Biochemist: The flagellar protein FlbD, from Ligilactobacillus, offers an awkward patch. Acidic and basic side chains sit almost side by side, next to a proline, an exposed tryptophan and a small greasy strip. How might one binder deal with both the charges and the grease? Here is the target.
FlbD: MIELTAWSGEKFYLNPDMIVRIDERPDTVITLTDGTPIVVKDTAKEAVEKITAYRRLVFSGLLDANATEDDYKSSENDRELGENG
The starting antibody has a heavy and a light variable domain, VH and VL, each numbered straight along its own chain.
Starting design: VH: DVQLQESGPSLVKPSQTLSLTCSVTGDSDGNLALSWIRKFPGNRLEYMGYVSSSGNTGYNPSLKSRISITRDTSKNQYYLDLNSVTTEDTATYYCANNPRGYWGQGTLVTVSA VL: DIVLTQSPATLSVTPGNSVSLSCRASQSVGLFLHWYQQKSHESPRLLIKYAKELHSGIPSRFSGSGSGTDFTLSINSVETEDFGMYFCQQSNEDISTFGGGTKLEIK

Here is the predicted structure of the unmutated complex.
Amino acid sequence: MIELTAWSGEKFYLNPDMIVRIDERPDTVITLTDGTPIVVKDTAKEAVEKITAYRRLVFSGLLDANATEDDYKSSENDRELGENG
Amino acid sequence: DVQLQESGPSLVKPSQTLSLTCSVTGDSDGNLALSWIRKFPGNRLEYMGYVSSSGNTGYNPSLKSRISITRDTSKNQYYLDLNSVTTEDTATYYCANNPRGYWGQGTLVTVSA
Amino acid sequence: DIVLTQSPATLSVTPGNSVSLSCRASQSVGLFLHWYQQKSHESPRLLIKYAKELHSGIPSRFSGSGSGTDFTLSINSVETEDFGMYFCQQSNEDISTFGGGTKLEIK
């Protein structure tokens, strides 16, 4: 889930897997898979950065890495089970 | 609440540049996406162009060689410059955030020798 | 450009009756169609956004319908304050276009 800001000023969470496209018209409009438009205060760039950060967190949680000095480049991060994001 | 107000000259001579300012109040973020729209005599509306919250601009192709839209985020002001005007540019000019319903009151600009 | 054709150009109605105003797009605009009222010497007033959503503060006698290319603004029980111009606008592209307007006259 990513956190976005509605034009009411209220924050909400959106599943980024439901996004078809993001446009500036000139406000940021997120089009969902069912064609529903969501207008947000976040810029398109900010929304993309939040999606990217979310996806990095999910992949980091799927990569279990334990690194020691003896392993030199065999690094495993703390495991975090991702969701379908 | 967000409020928009246009300001600038009401009379411009042909071949000069029309310069208008839109002042925005009530927007704490200072990055409101903003459009310029004009209404000709005879009730025809024309979307002139925009500046997005990210600072990207887009211009109506009918105006693209003559129009510039800029902003000063520190003053929460937006600017329209329309070069080389003719009497056909006589219109009421609005700044607006569409389609969320924020419109300035409009300013009539007459282009006359 | 996406051309919006509004019909009729002028509509005369007795207060209390209901009317429908048409806006047709030359190509699909999905739900990115908005309706405005503009009275003499006033700024446009947003009525309906995204084809069907009533804007805050707009009386419930106004409603919108349609998607894609054919859109309708309906006014149930027209009041004397409703006369004026009505415009549709599409925002399916970054450069919007407006319809030519329908003049609503109180008979």
């Amino acid at each position: 889930m990513i956190e976005l800001t509605a034009w009411s000023g209220e924050k909400f969470y959106l599943n980024p897997d439901m996004i078809v496209r993001i446009d500036e018209r000139p406000d940021t409009v997120i089009t969902l898979t069912d064609g529903t438009p969501i207008v947000v205060k976040d810029t398109a760039k900010e929304a993309v950065e939040k999606i990217t950060a979310y996806r990095r967190l999910v992949f980091s949680g799927l990569l279990d890495a334990n690194a020691t000095e003896d392993d030199y480049k065999s690094s495993e991060n703390d495991r975090e089970l991702g969701e379908n994001g | 609440d967000v409020q928009l107000q246009e300001s600038g000259p009401s009379l411009v001579k042909p071949s000069q540049t029309l310069s208008l300012t839109c002042s925005v109040t009530g927007d704490s973020d200072g990055n409101l996406a903003l459009s310029w729209i004009r209404k000709f005599p005879g009730n025809r509306l024309e979307y002139m162009g925009y500046v997005s919250s990210s600072g990207n601009t887009g211009y109506n192709p009918s105006l693209k060689s003559r129009i510039s839209i800029t902003r000063d985020t520190s003053k929460n002001q937006y600017y329209l410059d329309l070069n080389s005007v003719t009497t056909e540019d006589t219109a009421t000019y609005y700044c607006a955030n569409n389609p969320r319903g924020y419109w300035g009151q409009g300013t009539l600009v007459t282009v006359s020798a | 450009d996406i051309v919006l054709t509004q019909s009729p150009a002028t509509l005369s109605v007795t207060p209390g009756n209901s009317v429908s105003l048409s806006c047709r797009a030359s190509q699909s605009v999905g739900l990115f169609l908005h309706w405005y009222q503009q009275k003499s010497h006033e700024s446009p007033r947003l009525l309906i956004k995204y084809a069907k959503e009533l804007h805050s503060g707009i009386p419930s006698r106004f409603s919108g319908s349609g998607s894609g290319t054919d859109f309708t603004l309906s006014i149930n029980s027209v009041e004397t304050e409703d006369f004026g111009m009505y415009f549709c606008q599409q925002s399916n592209e970054d450069i919007s276009t407006f319809g030519g307007g329908t003049k609503l006259e109180i008979k």

Structural biologist: Bear in mind that a model computes both the structures and the verdicts on binding; nothing here is measured at the bench. In the starting model, VH covers W7, E24, P26, D27 and T43 of the target, while VL covers R25, V29, P37 and V39. That design is the first incumbent.

Biochemist: Start with VH S35I + Y50L, one mutation in CDR-H1 and one in CDR-H2. Could the pair boost binding to the target?

Structural biologist: No, predicted binding gets weaker. In the incumbent, VH Y50 lies against target P26, and VH S35 only grazes that proline. The model can't place the mutant's interface reliably, so no new contacts can be read. Leucine is oily but lacks tyrosine's aromatic ring, which may matter against a proline. The incumbent stays.

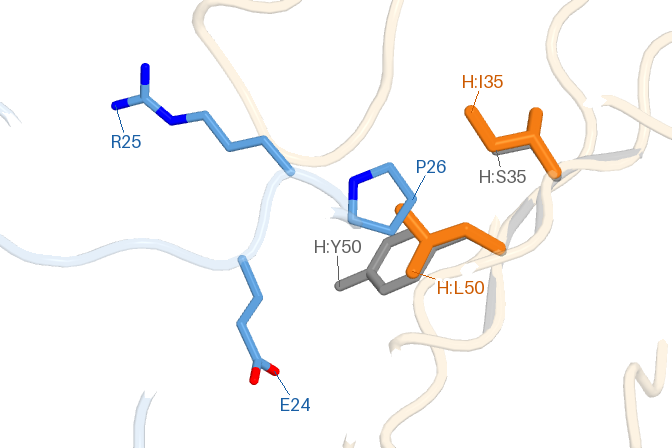
VH Y50L and S35I laid onto the incumbent's pose near target E24, R25 and P26, with old side chains gray, new ones orange and target residues blue. Each close-up shows one of several predicted models, with close polar atoms joined by dashes; only those that persist from model to model count as bonds in the text.

Biochemist: Now VH L32F + Y50I, again CDR-H1 with CDR-H2. Does this mutant bind more or less avidly than the incumbent?

Structural biologist: Less avidly, by prediction. VH L32 has no lasting contact with the target to lose, whereas Y50 has its packing on P26. The mutant's pose is again too uncertain to show what replaces it. Isoleucine also lacks the ring, so the same inference holds, though L32F could share the blame. The incumbent is unchanged.

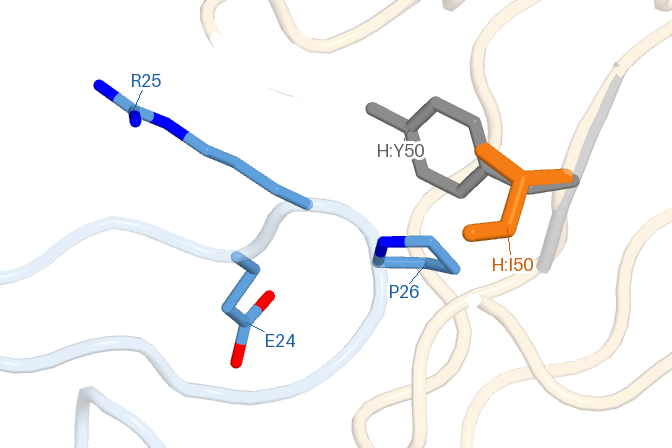
VH Y50I laid onto the incumbent's pose, with target E24, R25 and P26.

Biochemist: Does VH S53Y + N97I, in CDR-H2 and CDR-H3, leave binding unchanged?

Structural biologist: No, predicted binding goes down. VH S53 makes only glancing contact with E24, P26, T28 and T43. VH N97 does more, hydrogen bonding to target D27. Isoleucine's side chain can't form that bond, which is a plausible reason for the loss, but the mutant's pose is unreliable and the two mutations aren't separated. The incumbent stays.

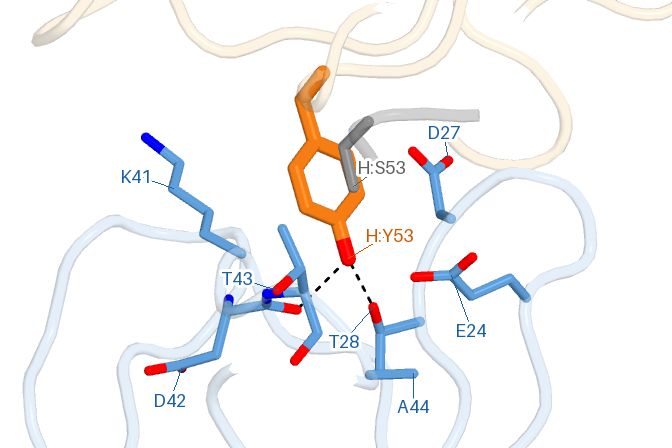
VH S53Y among target residues including E24, D27, K41 and T43.

Biochemist: Over to the light chain. How does VL Y50Q + N92T, in CDR-L2 and CDR-L3, compare with the incumbent?

Structural biologist: It probably underperforms, the model predicts. VL Y50 rests on target P37 and V39, and the backbone of VL N92 hydrogen bonds to R25. Neither contact can be confirmed in the mutant. Glutamine is a polar, non-aromatic swap on an oily surface, so Y50Q is a reasonable suspect, but N92T came with it. The incumbent holds.

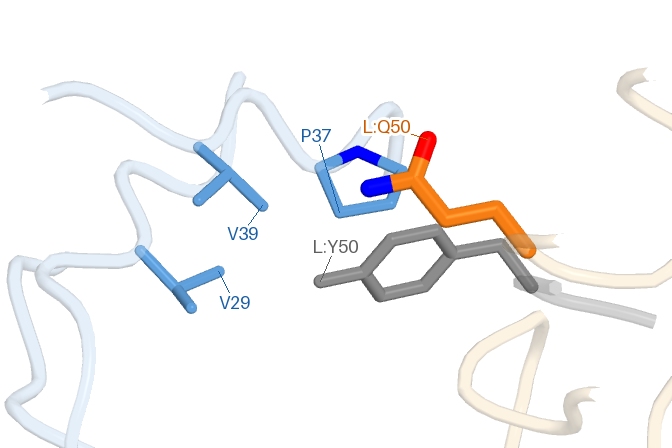
VL Y50Q beside target V29, P37 and V39.

Biochemist: Weaker or stronger: the binder with VH N56S + N98Q, in CDR-H2 and CDR-H3?

Structural biologist: Weaker, according to the model. In the incumbent, VH N56 just reaches E24, and VH N98 makes slight contact with P26 and D27. Those contacts are too thin to explain the predicted drop, and the mutant's own interface isn't placed well enough to help. The incumbent carries on.

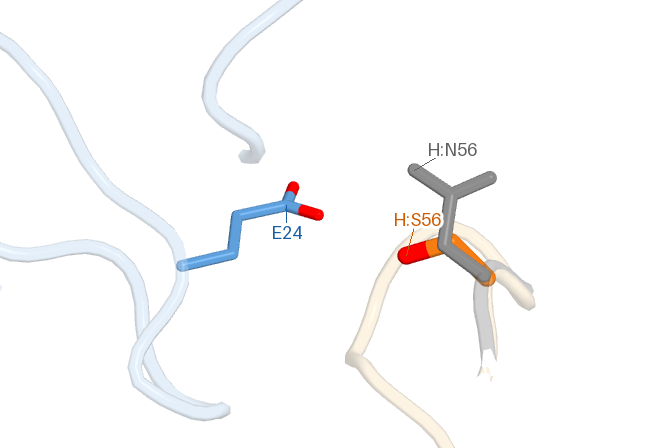
VH N56S laid onto the incumbent's pose, with target E24.

Biochemist: Could VL L31K, a single mutation in CDR-L1, improve binding?

Structural biologist: No, the model predicts a loss of binding. VL L31 sits at the margin of the interface, lightly touching G35 and P37. Lysine puts a charge beside a glycine and a proline that offer it no partner, which may be the cost. The mutant's pose is too unsure to confirm it. The incumbent stays.

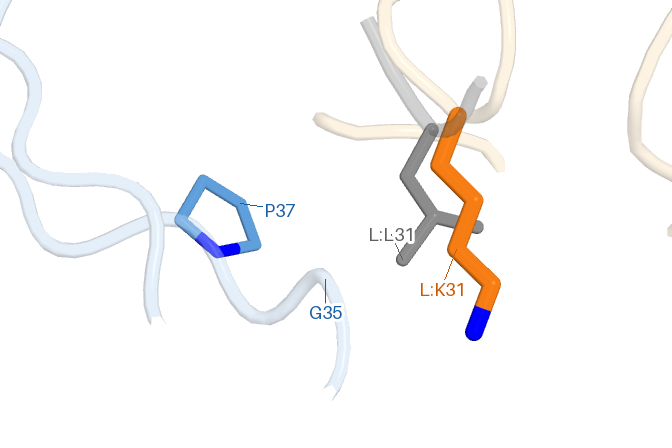
VL L31K laid onto the incumbent's pose, with target G35 and P37.

Biochemist: Next door in CDR-L1 is VL F32Q. Is that mutant more or less avid than the incumbent?

Structural biologist: Less avid, the model predicts. VL F32 packs against target V29 and P37, at the heart of the greasy strip. Glutamine swaps an aromatic ring for a polar amide, probably a poor match for those neighbours. No trustworthy contacts are modelled for Q32, but this mutation is alone, so the predicted loss belongs to it. The incumbent stays.

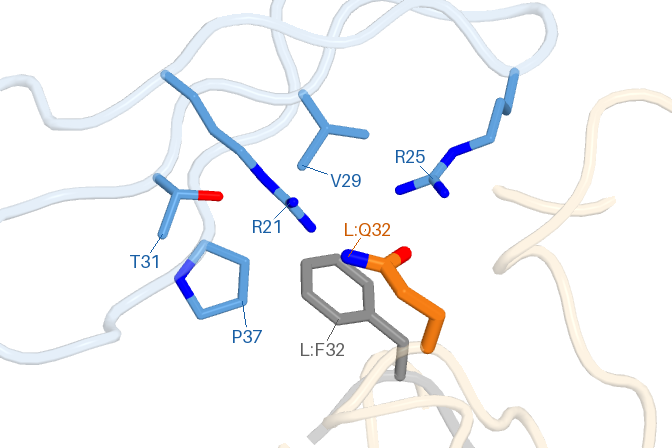
VL F32Q among target residues including R25, V29 and P37.

Biochemist: Back to VL position 31, with an oily residue this time. Does L31F leave binding unchanged?

Structural biologist: No, predicted binding goes down. Leucine's light contact with G35 and P37 is again the starting point, and the mutant's pose is again unclear. Phenylalanine keeps the oily character, so charge can't be the whole story at this position. Both replacements are larger than leucine, and room may be short. The incumbent is kept.

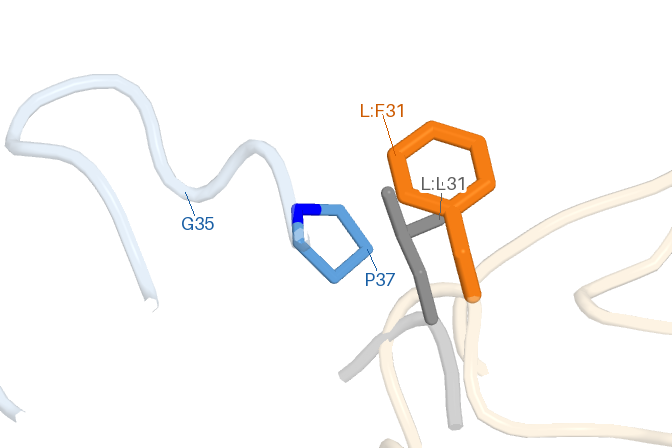
VL L31F beside target G35 and P37.

Biochemist: And VL Y50W in CDR-L2, one big aromatic for another: how does it compare with the incumbent?

Structural biologist: It probably matches it, by prediction. Tyrosine's packing on P37 and V39 is what's at stake, and tryptophan can plausibly offer a similar broad, oily face, although the model doesn't settle its pose. With no predicted gain, the incumbent keeps its tyrosine.

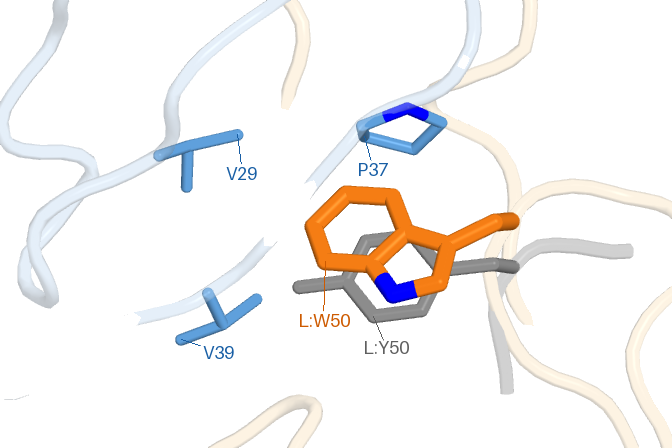
VL Y50W beside target V29, P37 and V39.

Biochemist: Weaker or stronger: VH Y50G + S52W, both in CDR-H2?

Structural biologist: Weaker, by prediction. The incumbent's Y50 packs on P26, while VH S52 hydrogen bonds to E24 and packs against it. Glycine has no side chain to cover the proline, which probably hurts, but the bulky S52W may hurt as well. The uncertain pose can't divide the blame. The incumbent remains.

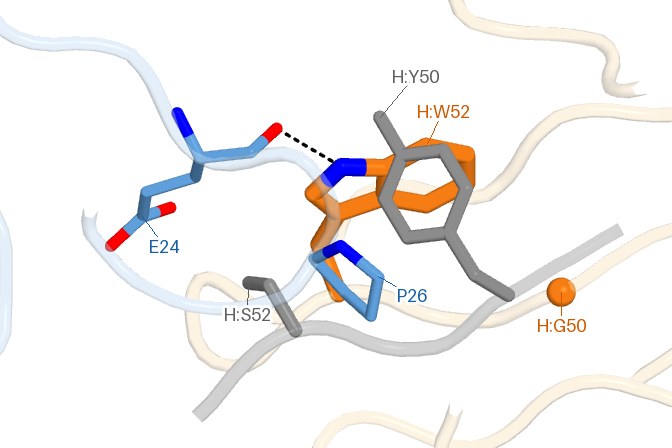
VH S52W and Y50G near target E24 and P26.

Biochemist: Could VH S53R + P99L, in CDR-H2 and CDR-H3, boost binding?

Structural biologist: Yes, and the predicted gain is large. The old S53 only brushes the target. R53 packs on W7, and its side chain hydrogen bonds to the backbone of K41. VH P99 has no steady contact, and L99 adds just a light touch on R25. Arginine's long, cationic side chain suits an exposed tryptophan, so S53R looks the likelier source, though P99L isn't tested apart. Both mutations are carried forward in the new incumbent.

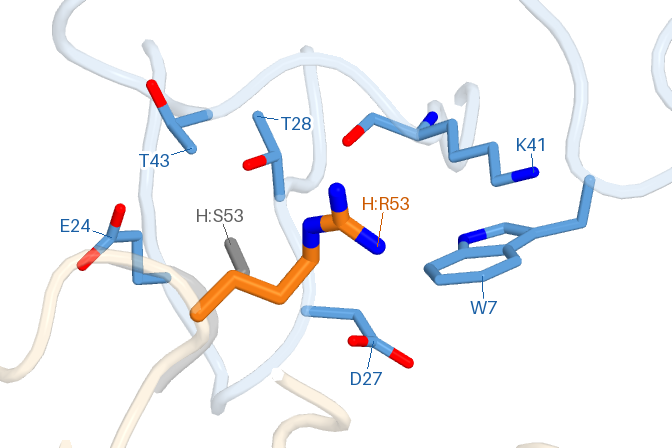
VH S53R among target residues including W7, E24, K41 and T43.

Biochemist: On that background, take VH S54E + L99F, in CDR-H2 and CDR-H3. Is the mutant more or less avid than the incumbent?

Structural biologist: Far less avid, the model predicts. S54 hydrogen bonds to E24 and packs on T43. E54 still packs on T43 and gains hydrogen bonds to T43 and to the backbone of K45, but its negative charge now sits close to E24. That repulsion may outweigh the new bonds. F99 merely skims R25 and P26, so its part is unclear. The incumbent keeps S54 and L99.

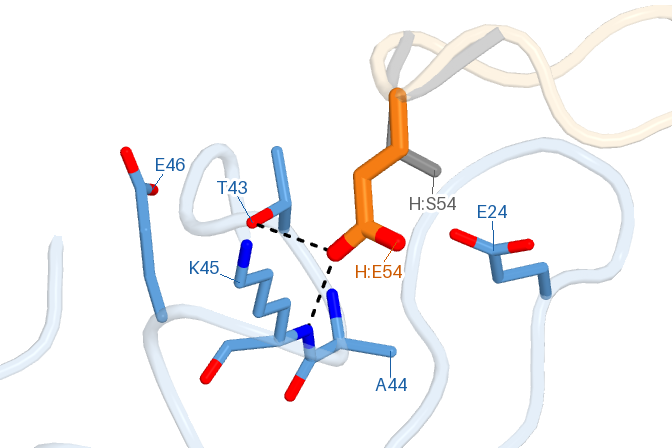
VH S54E among target residues including E24, T43 and K45.

Biochemist: Does VH D29L, in CDR-H1, leave binding unchanged?

Structural biologist: No, predicted binding goes down. D29 forms a salt bridge with target K41. L29 can't, and it finds only a faint contact with W7 instead. Losing the charge pair is the simplest explanation, and no second mutation clouds it. The incumbent keeps D29.

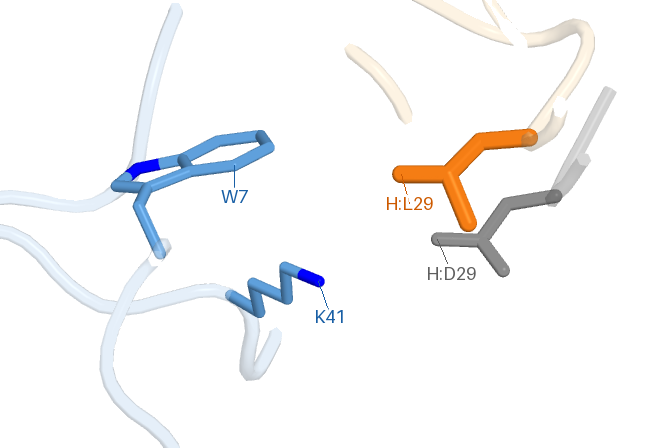
VH D29L near target W7 and K41.

Biochemist: How does VH L32I + A33P, two neighbours in CDR-H1, compare with the incumbent?

Structural biologist: It probably outperforms it, by prediction. Position 32 has no steady contact before or after. A33 packs on P26 and D27, and P33 keeps both and adds W7, perhaps because proline offers more surface than alanine. Elsewhere, the Y50 side chain gains a hydrogen bond to the backbone of E24 and packing on R25, while N97 loses its hydrogen bond to D27. The two mutations can't be credited separately, and both join the new incumbent.

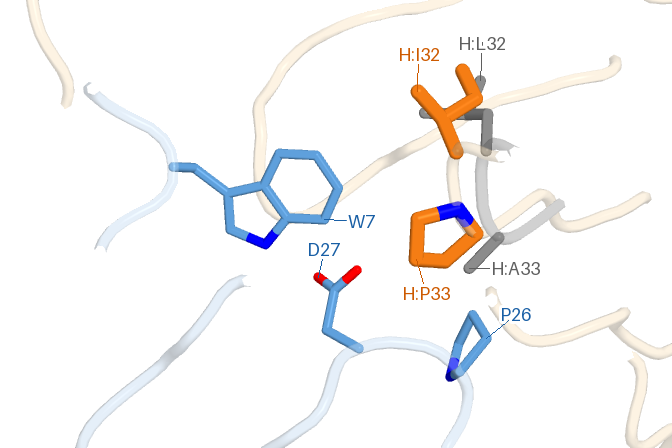
VH A33P and L32I near target W7, P26 and D27.

Biochemist: Weaker or stronger: that design with VH Y50I + N97D, in CDR-H2 and CDR-H3?

Structural biologist: Much weaker, by prediction. Y50 now packs on R25 and P26 as well as bonding to E24's backbone, and isoleucine has no hydroxyl to keep that bond. N97 only grazes D27, where an aspartate would bring like charge. Either could contribute, but the mutant's pose is too doubtful to say. The incumbent stands.

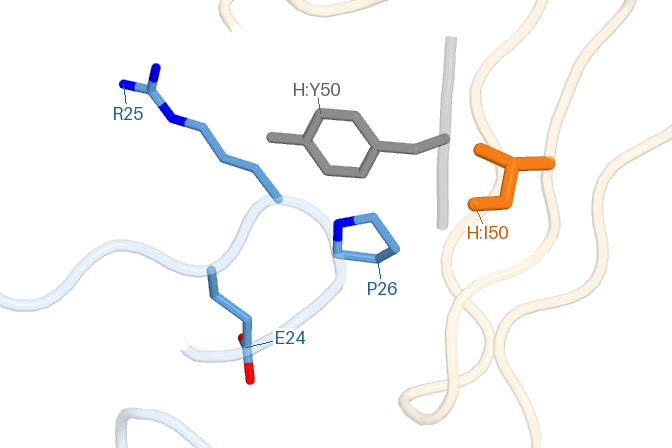
VH Y50I beside target E24, R25 and P26.

Biochemist: Could VH Y50D + VL L31F, in CDR-H2 and CDR-L1, boost binding?

Structural biologist: No, predicted binding falls. D50 still packs on P26 but loses the contacts with R25 and E24's backbone. VL F31 packs on G35, where L31 packed on P37. The mutant also relieves a like-charge approach between VH R53 and target K41, yet that doesn't rescue it. Aspartate's small, charged side chain probably covers less than tyrosine does, though L31F may add to the loss. The incumbent is retained.

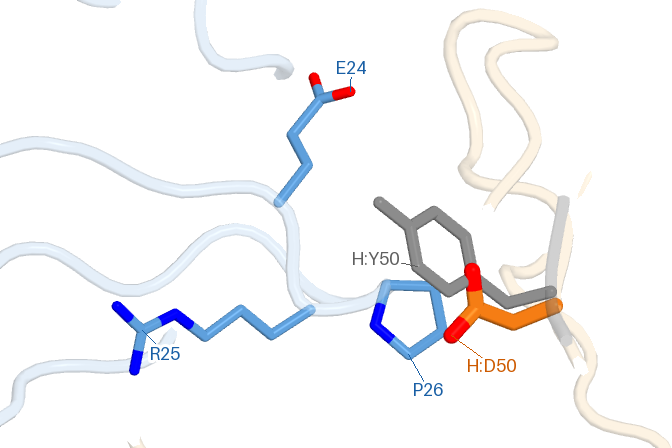
VH Y50D beside target E24, R25 and P26.

Biochemist: Is the VL G30R mutant, changed in CDR-L1, more or less avid than the incumbent?

Structural biologist: More avid, the model predicts. The direct contacts don't explain it: G30 has no steady contact, and R30 sits close to R21 and R25, which share its positive charge. Elsewhere, VH I32 now packs on W7 and the backbone of VH S54 hydrogen bonds to E24, while Y50 loses its bond to E24's backbone and S54 its packing on T43. Why the balance is favourable remains open. G30R is carried forward.

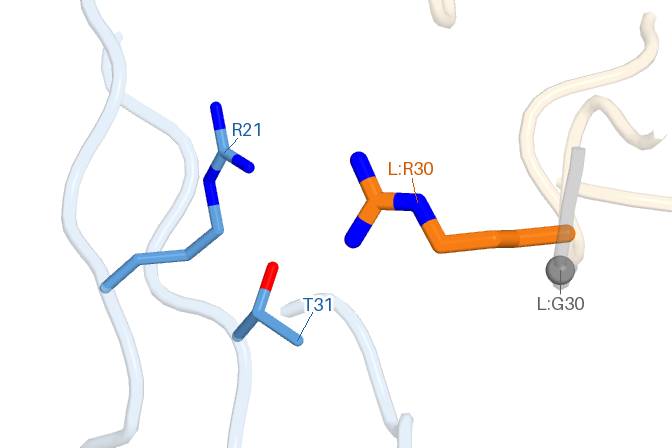
VL G30R near target R21 and T31.

Biochemist: So where does the sequence end up?

Structural biologist: With five mutations, VH L32I, A33P, S53R and P99L plus VL G30R, predicted to bind far better than the start, with a confidently modelled interface.
Final design: VH: DVQLQESGPSLVKPSQTLSLTCSVTGDSDGNIPLSWIRKFPGNRLEYMGYVSRSGNTGYNPSLKSRISITRDTSKNQYYLDLNSVTTEDTATYYCANNLRGYWGQGTLVTVSA VL: DIVLTQSPATLSVTPGNSVSLSCRASQSVRLFLHWYQQKSHESPRLLIKYAKELHSGIPSRFSGSGSGTDFTLSINSVETEDFGMYFCQQSNEDISTFGGGTKLEIK

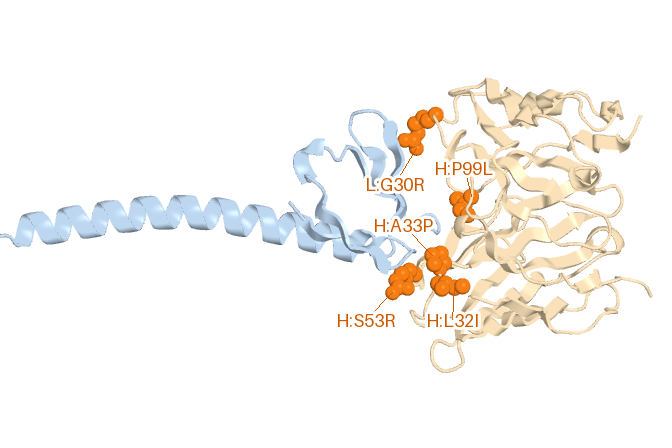
The whole final complex, with the target pale blue, the binder pale orange and the side chains that differ from the start as orange spheres.

Biochemist: What does this target want from a binder, then?

Structural biologist: On VH, the predictions favor a long cationic side chain at 53, reaching W7 and K41, and an acid at 29 to pair with K41. They favor small hydroxyl residues at 52 and 54 beside E24, although the mutations there came with others. Tyrosine at 50 outlasts leucine, isoleucine, glycine and aspartate, always in paired tests. Proline at 33 looks useful over W7 and P26, with isoleucine at 32 untested on its own.

Biochemist: And on VL?

Structural biologist: The predictions favor an aromatic at 32 against V29 and P37, and a large aromatic at 50 against P37 and V39, where tyrosine and tryptophan come out level. They favor leaving leucine at 31, since lysine and phenylalanine both lose. Arginine at 30 is favored too, for reasons the contacts don't show. What to avoid is polar swaps over the greasy strip and, more tentatively, new negative charge beside E24 or D27, which was only tried in pairs. Whether any of these designs truly binds is unknown.